The target was a helix-turn-helix domain from Acidipropionibacterium jensenii, and the binder was an antibody Fv. Every structure and every statement about binding below comes from computational prediction, and none from measurement.

Target sequence: MTAQREEFLRTEEASEYLGGIPSGSLRAWRHQRKGPKSFKLGGVVRYRKSDLDAWIAQQYETSVVGDEVVTS

Starting Fv: VH: QVQLQQPGAELVKPGASVKLSCKASGYPFLLSTMHWVKQRPGRGLEWIGRINPLFGFTKYNEKFKSKATLTVDKPSSTAYMQLSSLTSEDSAVYYCARSEIRLTPSMDYWGQGTTVTVSS VL: QAVVTQESALTTSPGETVTLTCRSSTGAVTTSHKANWVQEKPDHLFTGLIGGTSDRFPGVPARFSGSLIGNKAALTITGAQTEDEAIYFCALSKSFITVFGGGTKLTVL

Structure prediction before any mutation:
């Protein structure tokens, strides 16, 4: 069962989806009310892929340092 | 237009350290992970580890944990690998390779490699 | 540590279909291994072909496809061309650790 969990990810799947952010970091951020948006479904923490995408884009925007002069 | 620029060669003495660079361009550096790979003649490829430049998280092949240290410099879009306590076993070609963050660990673009020669 | 095994060499002809395989010492290869196929040409020119088992990277010719066959990951070249002569490595990943196979030297005669 690989491709069918698609819109909602468990914490371990979200870790993998985000390029290896440790599951412990995701859990700690949730406890601190930080990190990607999450919710409980049937008592289990879930992450929506679109919320993970939005969160990583936001982290990129806040972490980008200015371009130095680009010489092609 | 994705480019990973590595120096062609490094000549180093046994026992020293060397810091290899990989300058990325043509893509959002912070939205990808960077892998490092060792190639010795007849030995194929060995994965050394990877770094997530946005968050700084690393993962290493256990064989290389005491040998290699991965870092990044965000402003210059440059990944680094420091190799310590060099011996002749460290003479090899070292590549950087990227994967998009959501496609990690699949490596699509590679640098041309830096040849490290450890000799007295 | 897992050992990833590939054919050491294969020979094919232009226009033929050839399949390279990649197996793991720890058991069947599944989609969770995220099989990654990489081509090495002279002079140390490495190019990714396939990631996530079957996802062809942009710009990779459609004749390259990735799949699972039995207990192995597979790279299939449908209609091989002379420029496909190269060394092909597979990489399998588990728990964010990646292991390369020994590489397959493909000769196209």
């Amino acid at each position: 069962m690989t491709a069918q969990r698609e819109e909602f990810l468990r914490t371990e799947e979200a870790s993998e989806y985000l390029g290896g952010i440790p599951s412990g970091s995701l859990r700690a951020w949730r406890h601190q009310r930080k990190g990607p948006k999450s919710f409980k479904l049937g008592g289990v923490v879930r992450y929506r892929k679109s919320d993970l995408d939005a969160w990583i884009a936001q982290q990129y925007e806040t972490s980008v340092v200015g371009d130095e002069v680009v010489t092609s | 237009q994705v480019q990973l620029q590595q120096p062609g060669a490094e000549l180093v003495k046994p026992g020293a350290s060397v810091k290899l660079s990989c300058k990325a361009s043509g893509y959002p550096f912070l939205l990808s992970t960077m892998h490092w790979v060792k190639q010795r003649p007849g030995r194929g490829l060995e994965w050394i580890g990877r770094i997530n430049p946005l968050f700084g998280f690393t993962k290493y092949n256990e064989k290389f944990k005491s040998k290699a240290t991965l870092t990044v410099d965000k402003p210059s879009s440059t990944a680094y690998m420091q190799l310590s306590s060099l011996t002749s076993e460290d003479s090899a070609v070292y590549y950087c390779a990227r994967s998009e963050i959501r496609l990690t660990p699949s490596m699509d673009y590679w640098g041309q490699g830096t040849t490290v020669t450890v000799s007295s | 540590q897992a050992v990833v095994t590939q054919e050491s060499a294969l020979t094919t002809s232009p226009g033929e279909t050839v399949t390279l395989t990649c197996r793991s010492s720890t058991g069947a290869v599944t989609t969770s291994h995220k099989a990654n196929w990489v081509q090495e040409k002279p002079d140390h020119l490495f190019t990714g072909l396939i990631g996530g088992t079957s996802d062809r990277f942009p710009g990779v010719p459609a004749r390259f496809s990735g799949s699972l066959i039995g207990n192995k990951a597979a790279l299939t070249i449908t209609g091989a061309q002379t420029e496909d002569e190269a060394i092909y490595f597979c990489a399998l990943s588990k728990s964010f650790i990646t292991v390369f196979g020994g590489g397959t030297k493909l000769t196209v005669l």

The site comprised a helical stretch from E12 to L18, the G19–P22 loop, the helix that follows it, and a later helical face running from D53 to S63. Heavy- and light-chain residues carry the prefixes H: and L:, and target residues carry none. Numbering is sequential along each chain and follows no antibody scheme. Each step introduced substitutions into the current lead, initially the starting Fv, and was judged against it.

Step 1 combined H:R50->K, H:F55->M and H:F57->Y, all in CDR-H2, and the variant was annotated as affinity-lowering in the prediction. In the current lead, H:R50 grazed G19 and G20, H:F55 lay against I21, W55, I56 and Q59, and H:F57 rested on I21 and P22. The variant could not be placed reliably on the target, so its contacts were unknown. Replacing a rigid ring with flexible methionine may have loosened the fit to this largely hydrophobic patch, but the three effects could not be separated. The substitutions were discarded.

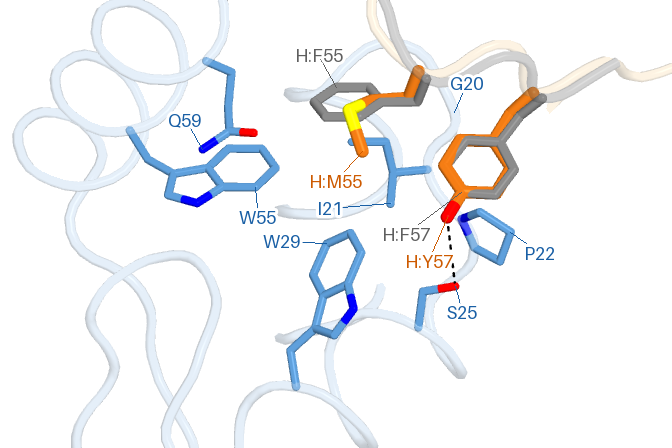
H:F55->M and H:F57->Y near I21, P22, W55 and Q59, with old side chains in gray, new ones in orange and target residues in blue. Throughout, dashed lines are the polar contacts of just the one model drawn; some don't hold up in repeat predictions, and the text doesn't count them.

Step 2 made H:L30->R in CDR-H1, giving a predicted worse binder than the current lead. The leucine had sat against Y60 and S63, whereas the arginine variant yielded no dependable model of the complex. Because this substitution was made alone, it suggested that a compact nonpolar side chain suited the surface beside Y60 better than a long, charged one. The leucine was retained.

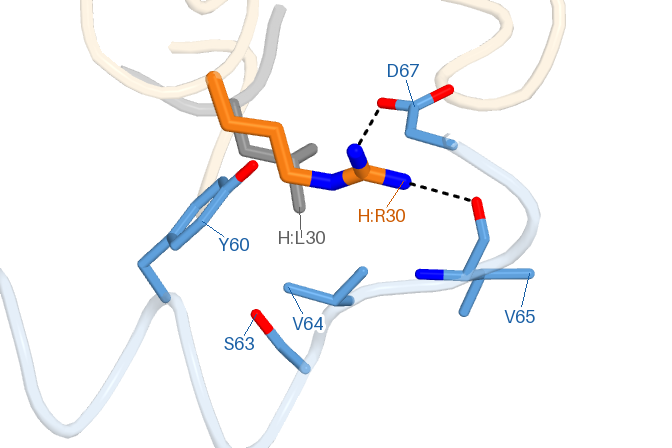
H:L30->R near Y60, S63 and V64.

In step 3, with H:L31->V, H:F55->W and L:F96->K in place, the target was predicted to be engaged worse than by the current lead. H:L31 in CDR-H1 had contacted Y60, H:F55 had covered the patch around I21 and W55, and L:F96 in CDR-L3 had leaned on E16 and G20. The variant's binding mode was unresolved. Valine may have fallen short of Y60, or tryptophan may have been too bulky, but no single substitution could be blamed. The set was dropped.

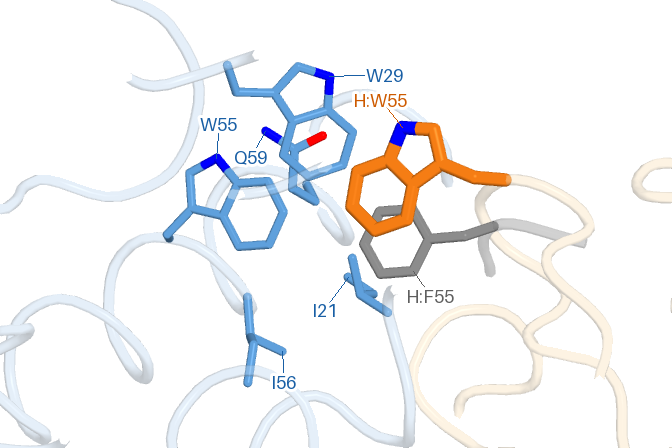
H:F55->W near I21, W29, W55, I56 and Q59.

Step 4 introduced H:F55->R, H:I101->L and L:F96->Y, and of the variant and the current lead, the better predicted binder was the current lead. H:I101 in CDR-H3 had nestled against L18 and I56, while its backbone formed a hydrogen bond with that of G19. No trustworthy complex emerged for the variant. Leucine and tyrosine were conservative replacements, whereas arginine brought a charge to the hydrophobic surface served by H:F55, making it a plausible but unproven cause. None was kept.

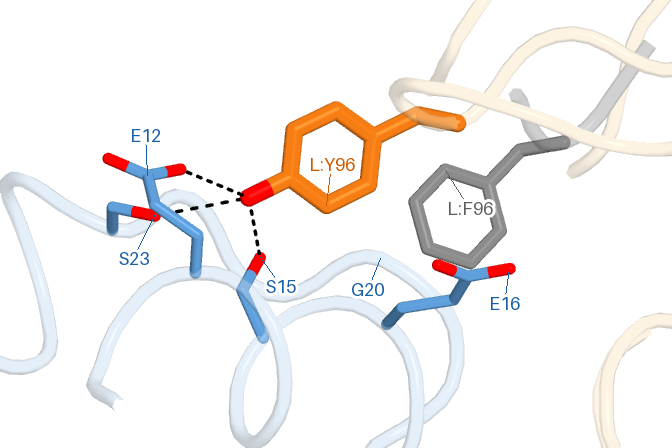
L:F96->Y near E12, S15, E16 and G20.

The step 5 variant, carrying H:L54->F, H:F55->L and H:R102->Y, was annotated as lowering predicted affinity. Previously, H:L54 in CDR-H2 had touched Q59, and H:R102 in CDR-H3 had lain along Y17 and formed a salt bridge with D53. The variant's position on the target was uncertain. Tyrosine could not supply the positive charge for that bridge, and the other substitutions reshaped the CDR-H2 surface facing Q59, so either change might have contributed. The current lead stood.

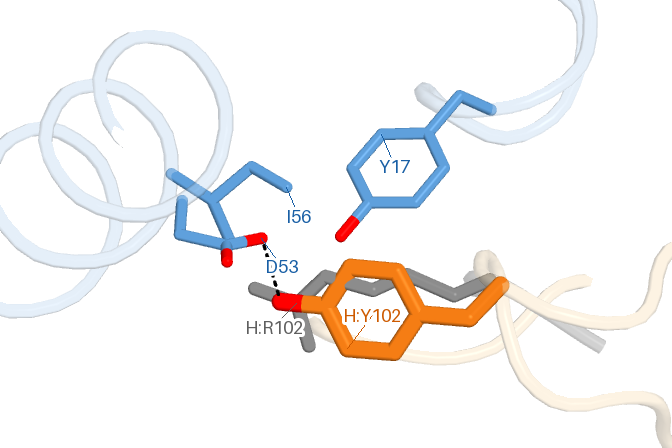
H:R102->Y near Y17, D53 and I56.

Step 6 combined H:L54->A, H:F55->R and H:I101->D, and the variant was a worse binder than the current lead in the computation. The original residues had together covered L18, I21, W55, I56 and Q59, and the variant again lacked a credible bound arrangement. Shortening one nonpolar side chain and charging the other two probably removed much of the hydrophobic fit, although their individual costs were unknown. All three were rejected.

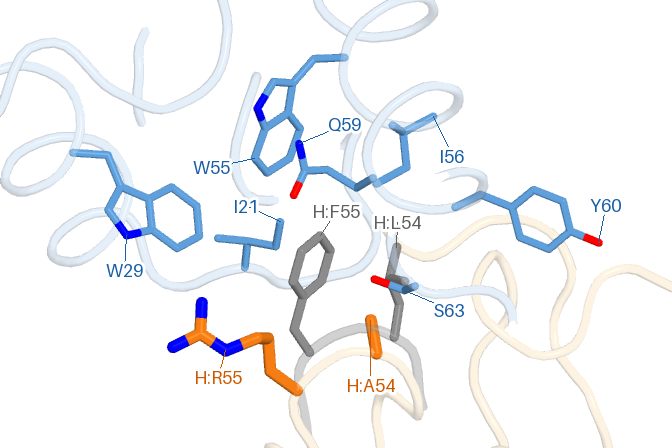
H:F55->R and H:L54->A near I21, W55, I56 and Q59, with the variant overlaid on the earlier design's pose.

In step 7, with H:P105->F and L:F96->K in place, the modelled Fv engaged the target better than the current lead did. H:P105 in CDR-H3 had made no persistent contact, but the larger phenylalanine reached E16. L:K96 gave up the old ring's contacts with E16 and G20 for a salt bridge with E12 and a hydrogen bond to S15, a natural pairing of an amine with an acidic, polar helix face. H:N52 in CDR-H2 also gained hydrogen bonds to the backbone of L18 and G19. The credit could not be divided, although the result showed that the lysine, also present in step 3, was acceptable in this setting. Both substitutions were carried forward.

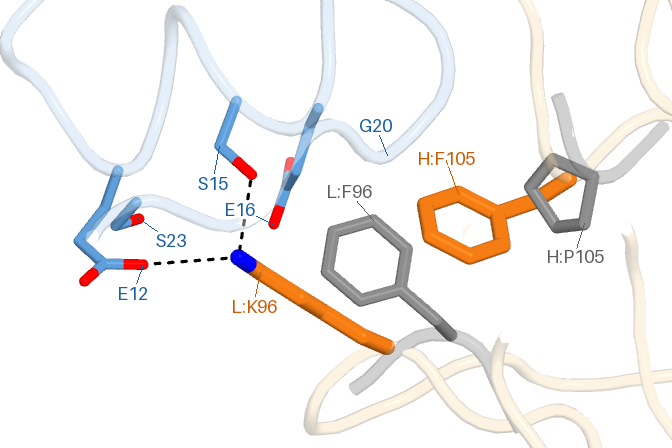
L:F96->K and H:P105->F near E12, S15, E16 and G20.

Step 8 made H:L103->T in CDR-H3, and between the variant and the current lead, the prediction favored the variant. Neither leucine nor threonine contacted the target consistently, and a peripheral contact between framework H:P75 and V65 disappeared. The contacts therefore did not explain the gain. A smaller, more polar residue may have suited the loop's conformation or its exposure to solvent. The variant became the current lead.

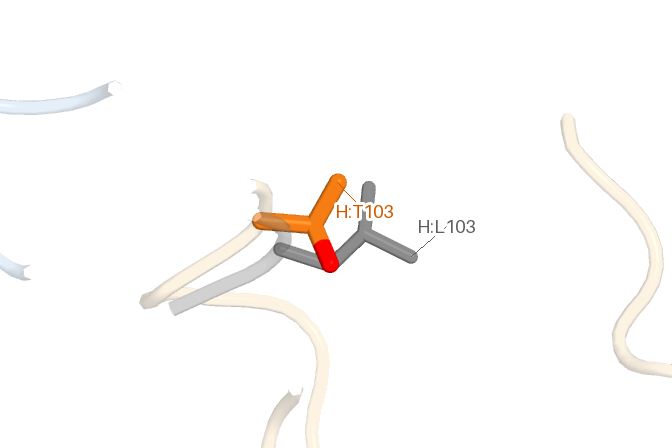
H:L103->T, with no target residue close enough to be drawn.

In step 9, L:K94->I in CDR-L3 was annotated as roughly preserving predicted affinity. Neither side chain held a contact with the target. Nearby, L:K96 gained a salt bridge with E16 and lost its hydrogen bond to S15, an exchange that may have been about even. The substitution was not adopted.

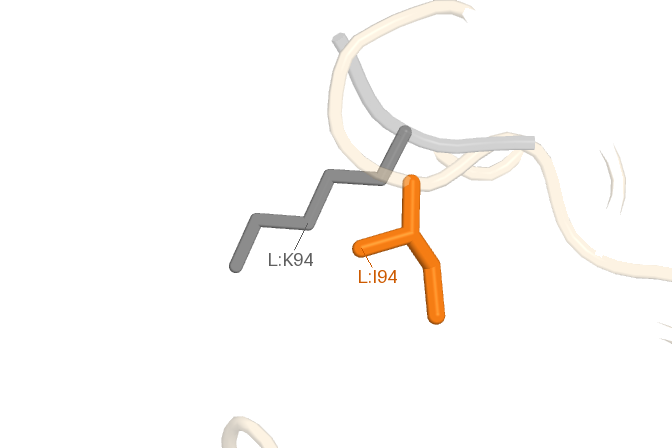
L:K94->I, with no target residue near enough to be shown.

Step 10 made L:I97->T, also in CDR-L3, and the variant was predicted to be about as good a binder as the current lead. Both residues stayed clear of the target, consistent with a position indifferent to this change in polarity. The current lead kept its isoleucine.

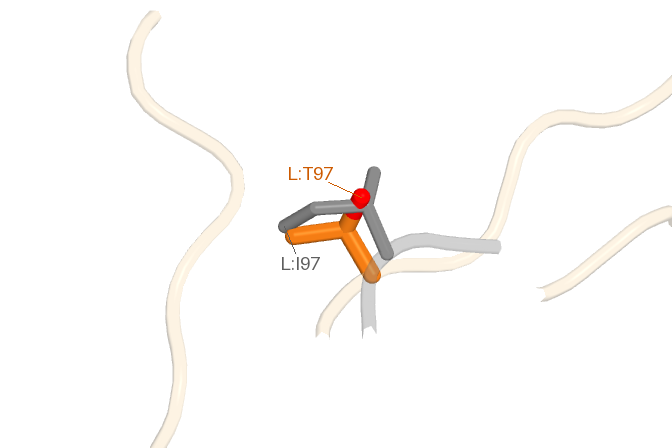
L:I97->T, with no target residue within drawing range.

In step 11, with H:T33->V, H:T104->P and L:I97->T in place, the target was expected to be engaged better than by the current lead. H:T33 in CDR-H1 had only brushed G19, whereas valine, similar in shape but nonpolar, settled against it. In CDR-H3, H:T104 had contacted G19 and hydrogen-bonded to the backbone of E16. Proline gave up that bond but lay against both residues, and may have stiffened the loop. L:T97 again made no steady contact and had been neutral alone, so the gain probably came from one or both heavy-chain substitutions. All three were carried forward.

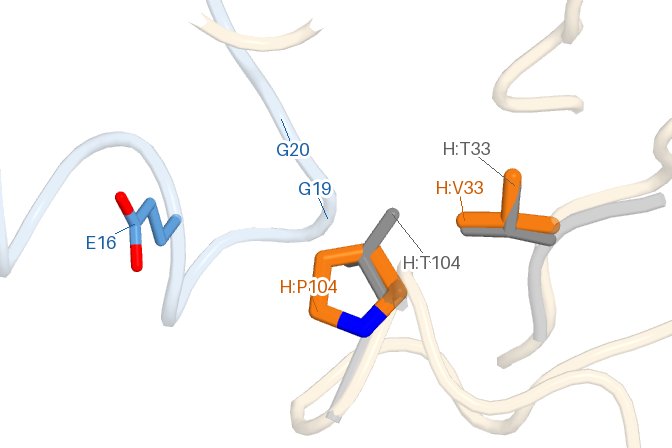
H:T104->P and H:T33->V near E16, G19 and G20.

Step 12 made H:P53->V in CDR-H2, and of the two designs, the better computed binder was the variant. Position 53 had no lasting target contact before or after, but H:R50 gained a hydrogen bond to the backbone of G20. Removing the proline's constraint may have let CDR-H2 adjust to the target loop, where glycines leave the backbone accessible. The variant became the current lead.

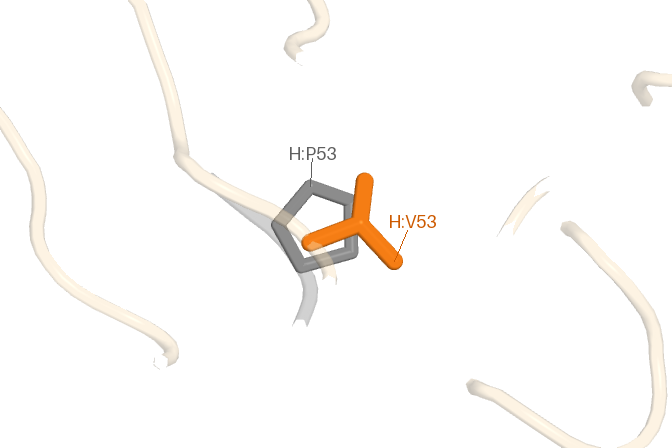
H:P53->V, with no target residue close enough to appear.

In step 13, the reversion L:K96->F was annotated as approximately affinity-preserving in the model. The lysine's salt bridge with E12 and hydrogen bonds to S15 and S23 gave way to ring contacts with S15, E16 and G20, and L:K34 in CDR-L1 gained side-chain packing with E16. Polar pairing and aromatic packing thus appeared to serve about equally here. This suggested that H:P105->F had mattered more in step 7, although the background had since changed. The lysine was retained.

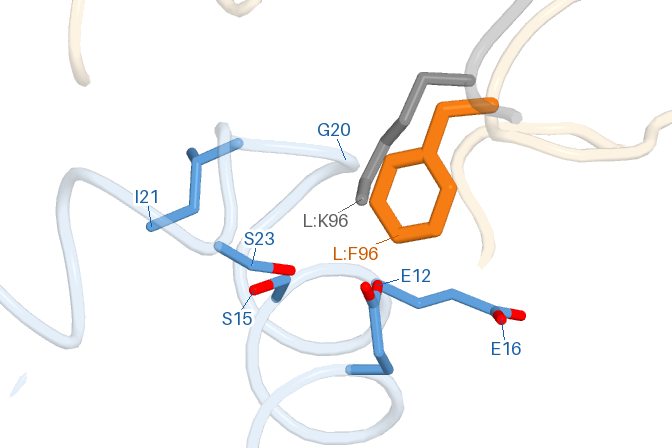
L:K96->F near E12, S15, E16, G20 and S23.

Step 14 made H:V33->Q, producing a far worse predicted binder than the current lead. Glutamine still touched G19, but the H:R50 hydrogen bond to G20, the H:I101 contact with L18 and the L:K96 hydrogen bond to S23 were all lost. The space against G19, which had accommodated threonine and valine, was probably too tight for the longer side chain, disturbing the fit around it. The valine stayed.

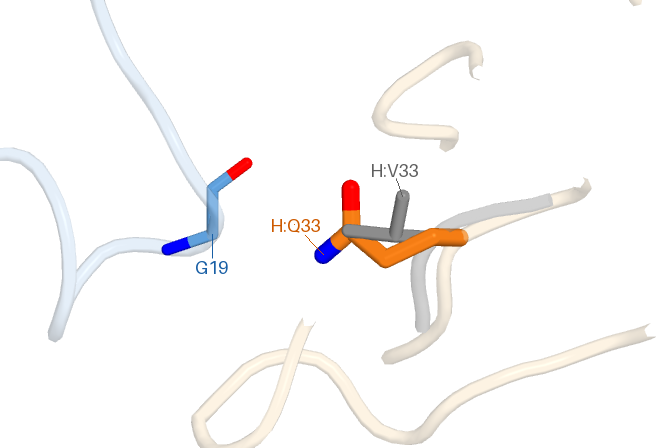
H:V33->Q beside G19.

In step 15, with H:I101->E and H:R102->L in place, the target was predicted to be engaged far worse than by the current lead. H:I101 had contacted L18 and shared a backbone hydrogen bond with G19. H:R102 had lain against Y17 and I56, hydrogen-bonded to Y17 and paired with D53. No reliable complex was obtained for the variant. The substitutions would have put an acid beside a nonpolar residue and removed the countercharge for D53, and either or both may have caused the loss. They were discarded.

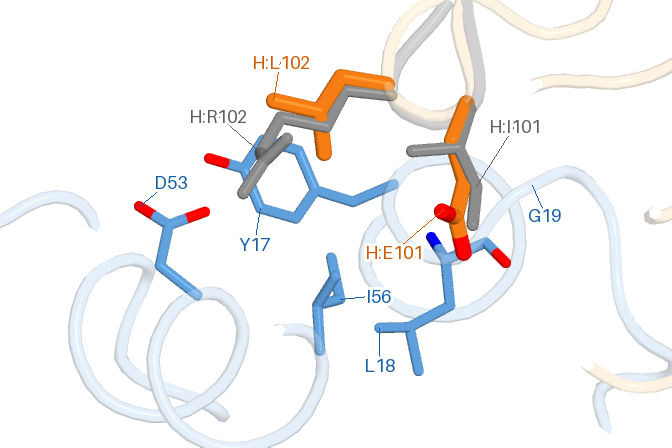
H:R102->L and H:I101->E near Y17, L18, G19, D53 and I56, with the variant superimposed on the earlier design's pose.

The best design overall was the lead established in step 12, carrying H:T33->V, H:P53->V, H:L103->T, H:T104->P, H:P105->F, L:F96->K and L:I97->T. It was predicted to bind far better than the starting Fv, and its interface was modelled with confidence.

Final Fv: VH: QVQLQQPGAELVKPGASVKLSCKASGYPFLLSVMHWVKQRPGRGLEWIGRINVLFGFTKYNEKFKSKATLTVDKPSSTAYMQLSSLTSEDSAVYYCARSEIRTPFSMDYWGQGTTVTVSS VL: QAVVTQESALTTSPGETVTLTCRSSTGAVTTSHKANWVQEKPDHLFTGLIGGTSDRFPGVPARFSGSLIGNKAALTITGAQTEDEAIYFCALSKSKTTVFGGGTKLTVL

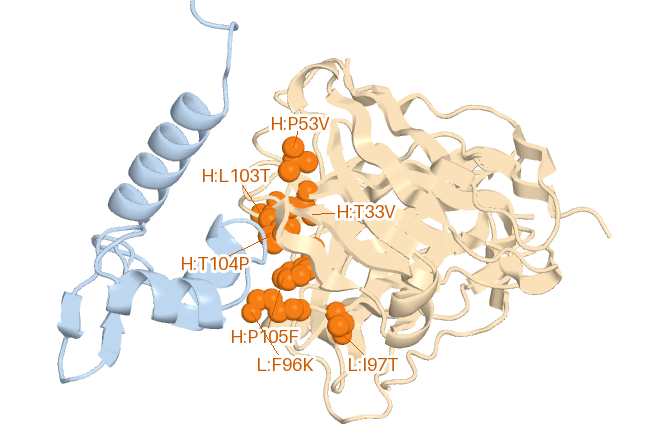
The whole final complex, with the target in pale blue, the binder in pale orange and side chains that differ from the start as orange spheres.

Taken together, the predictions favored a binder that fitted closely around the target's G19–G20 loop. That meant a small branched residue at H:33, preferably valine, nonpolar contacts from H:I101 and H:P104, and hydrogen bonds to the target backbone from H:R50, H:N52 and the main chain of H:I101. They favored nonpolar side chains at H:L30 and H:L31 against Y60 and at H:L54 against Q59, with the rings of H:F55 and H:F57 over I21 and its neighbors. Every variant that replaced H:F55, H:I101 or H:R102 fared worse, though always with other substitutions present.

On the acidic surfaces, the favored design paired H:R102 with D53 and L:K34 with E16, and laid H:F105 against E16, while L:96 accepted either lysine or phenylalanine. Away from direct contact, valine at H:53 and threonine at H:103 also helped. The predictions argued most directly against glutamine at H:33 and arginine at H:30, and more tentatively against charges at H:55 or H:101 and loss of the positive charge facing D53.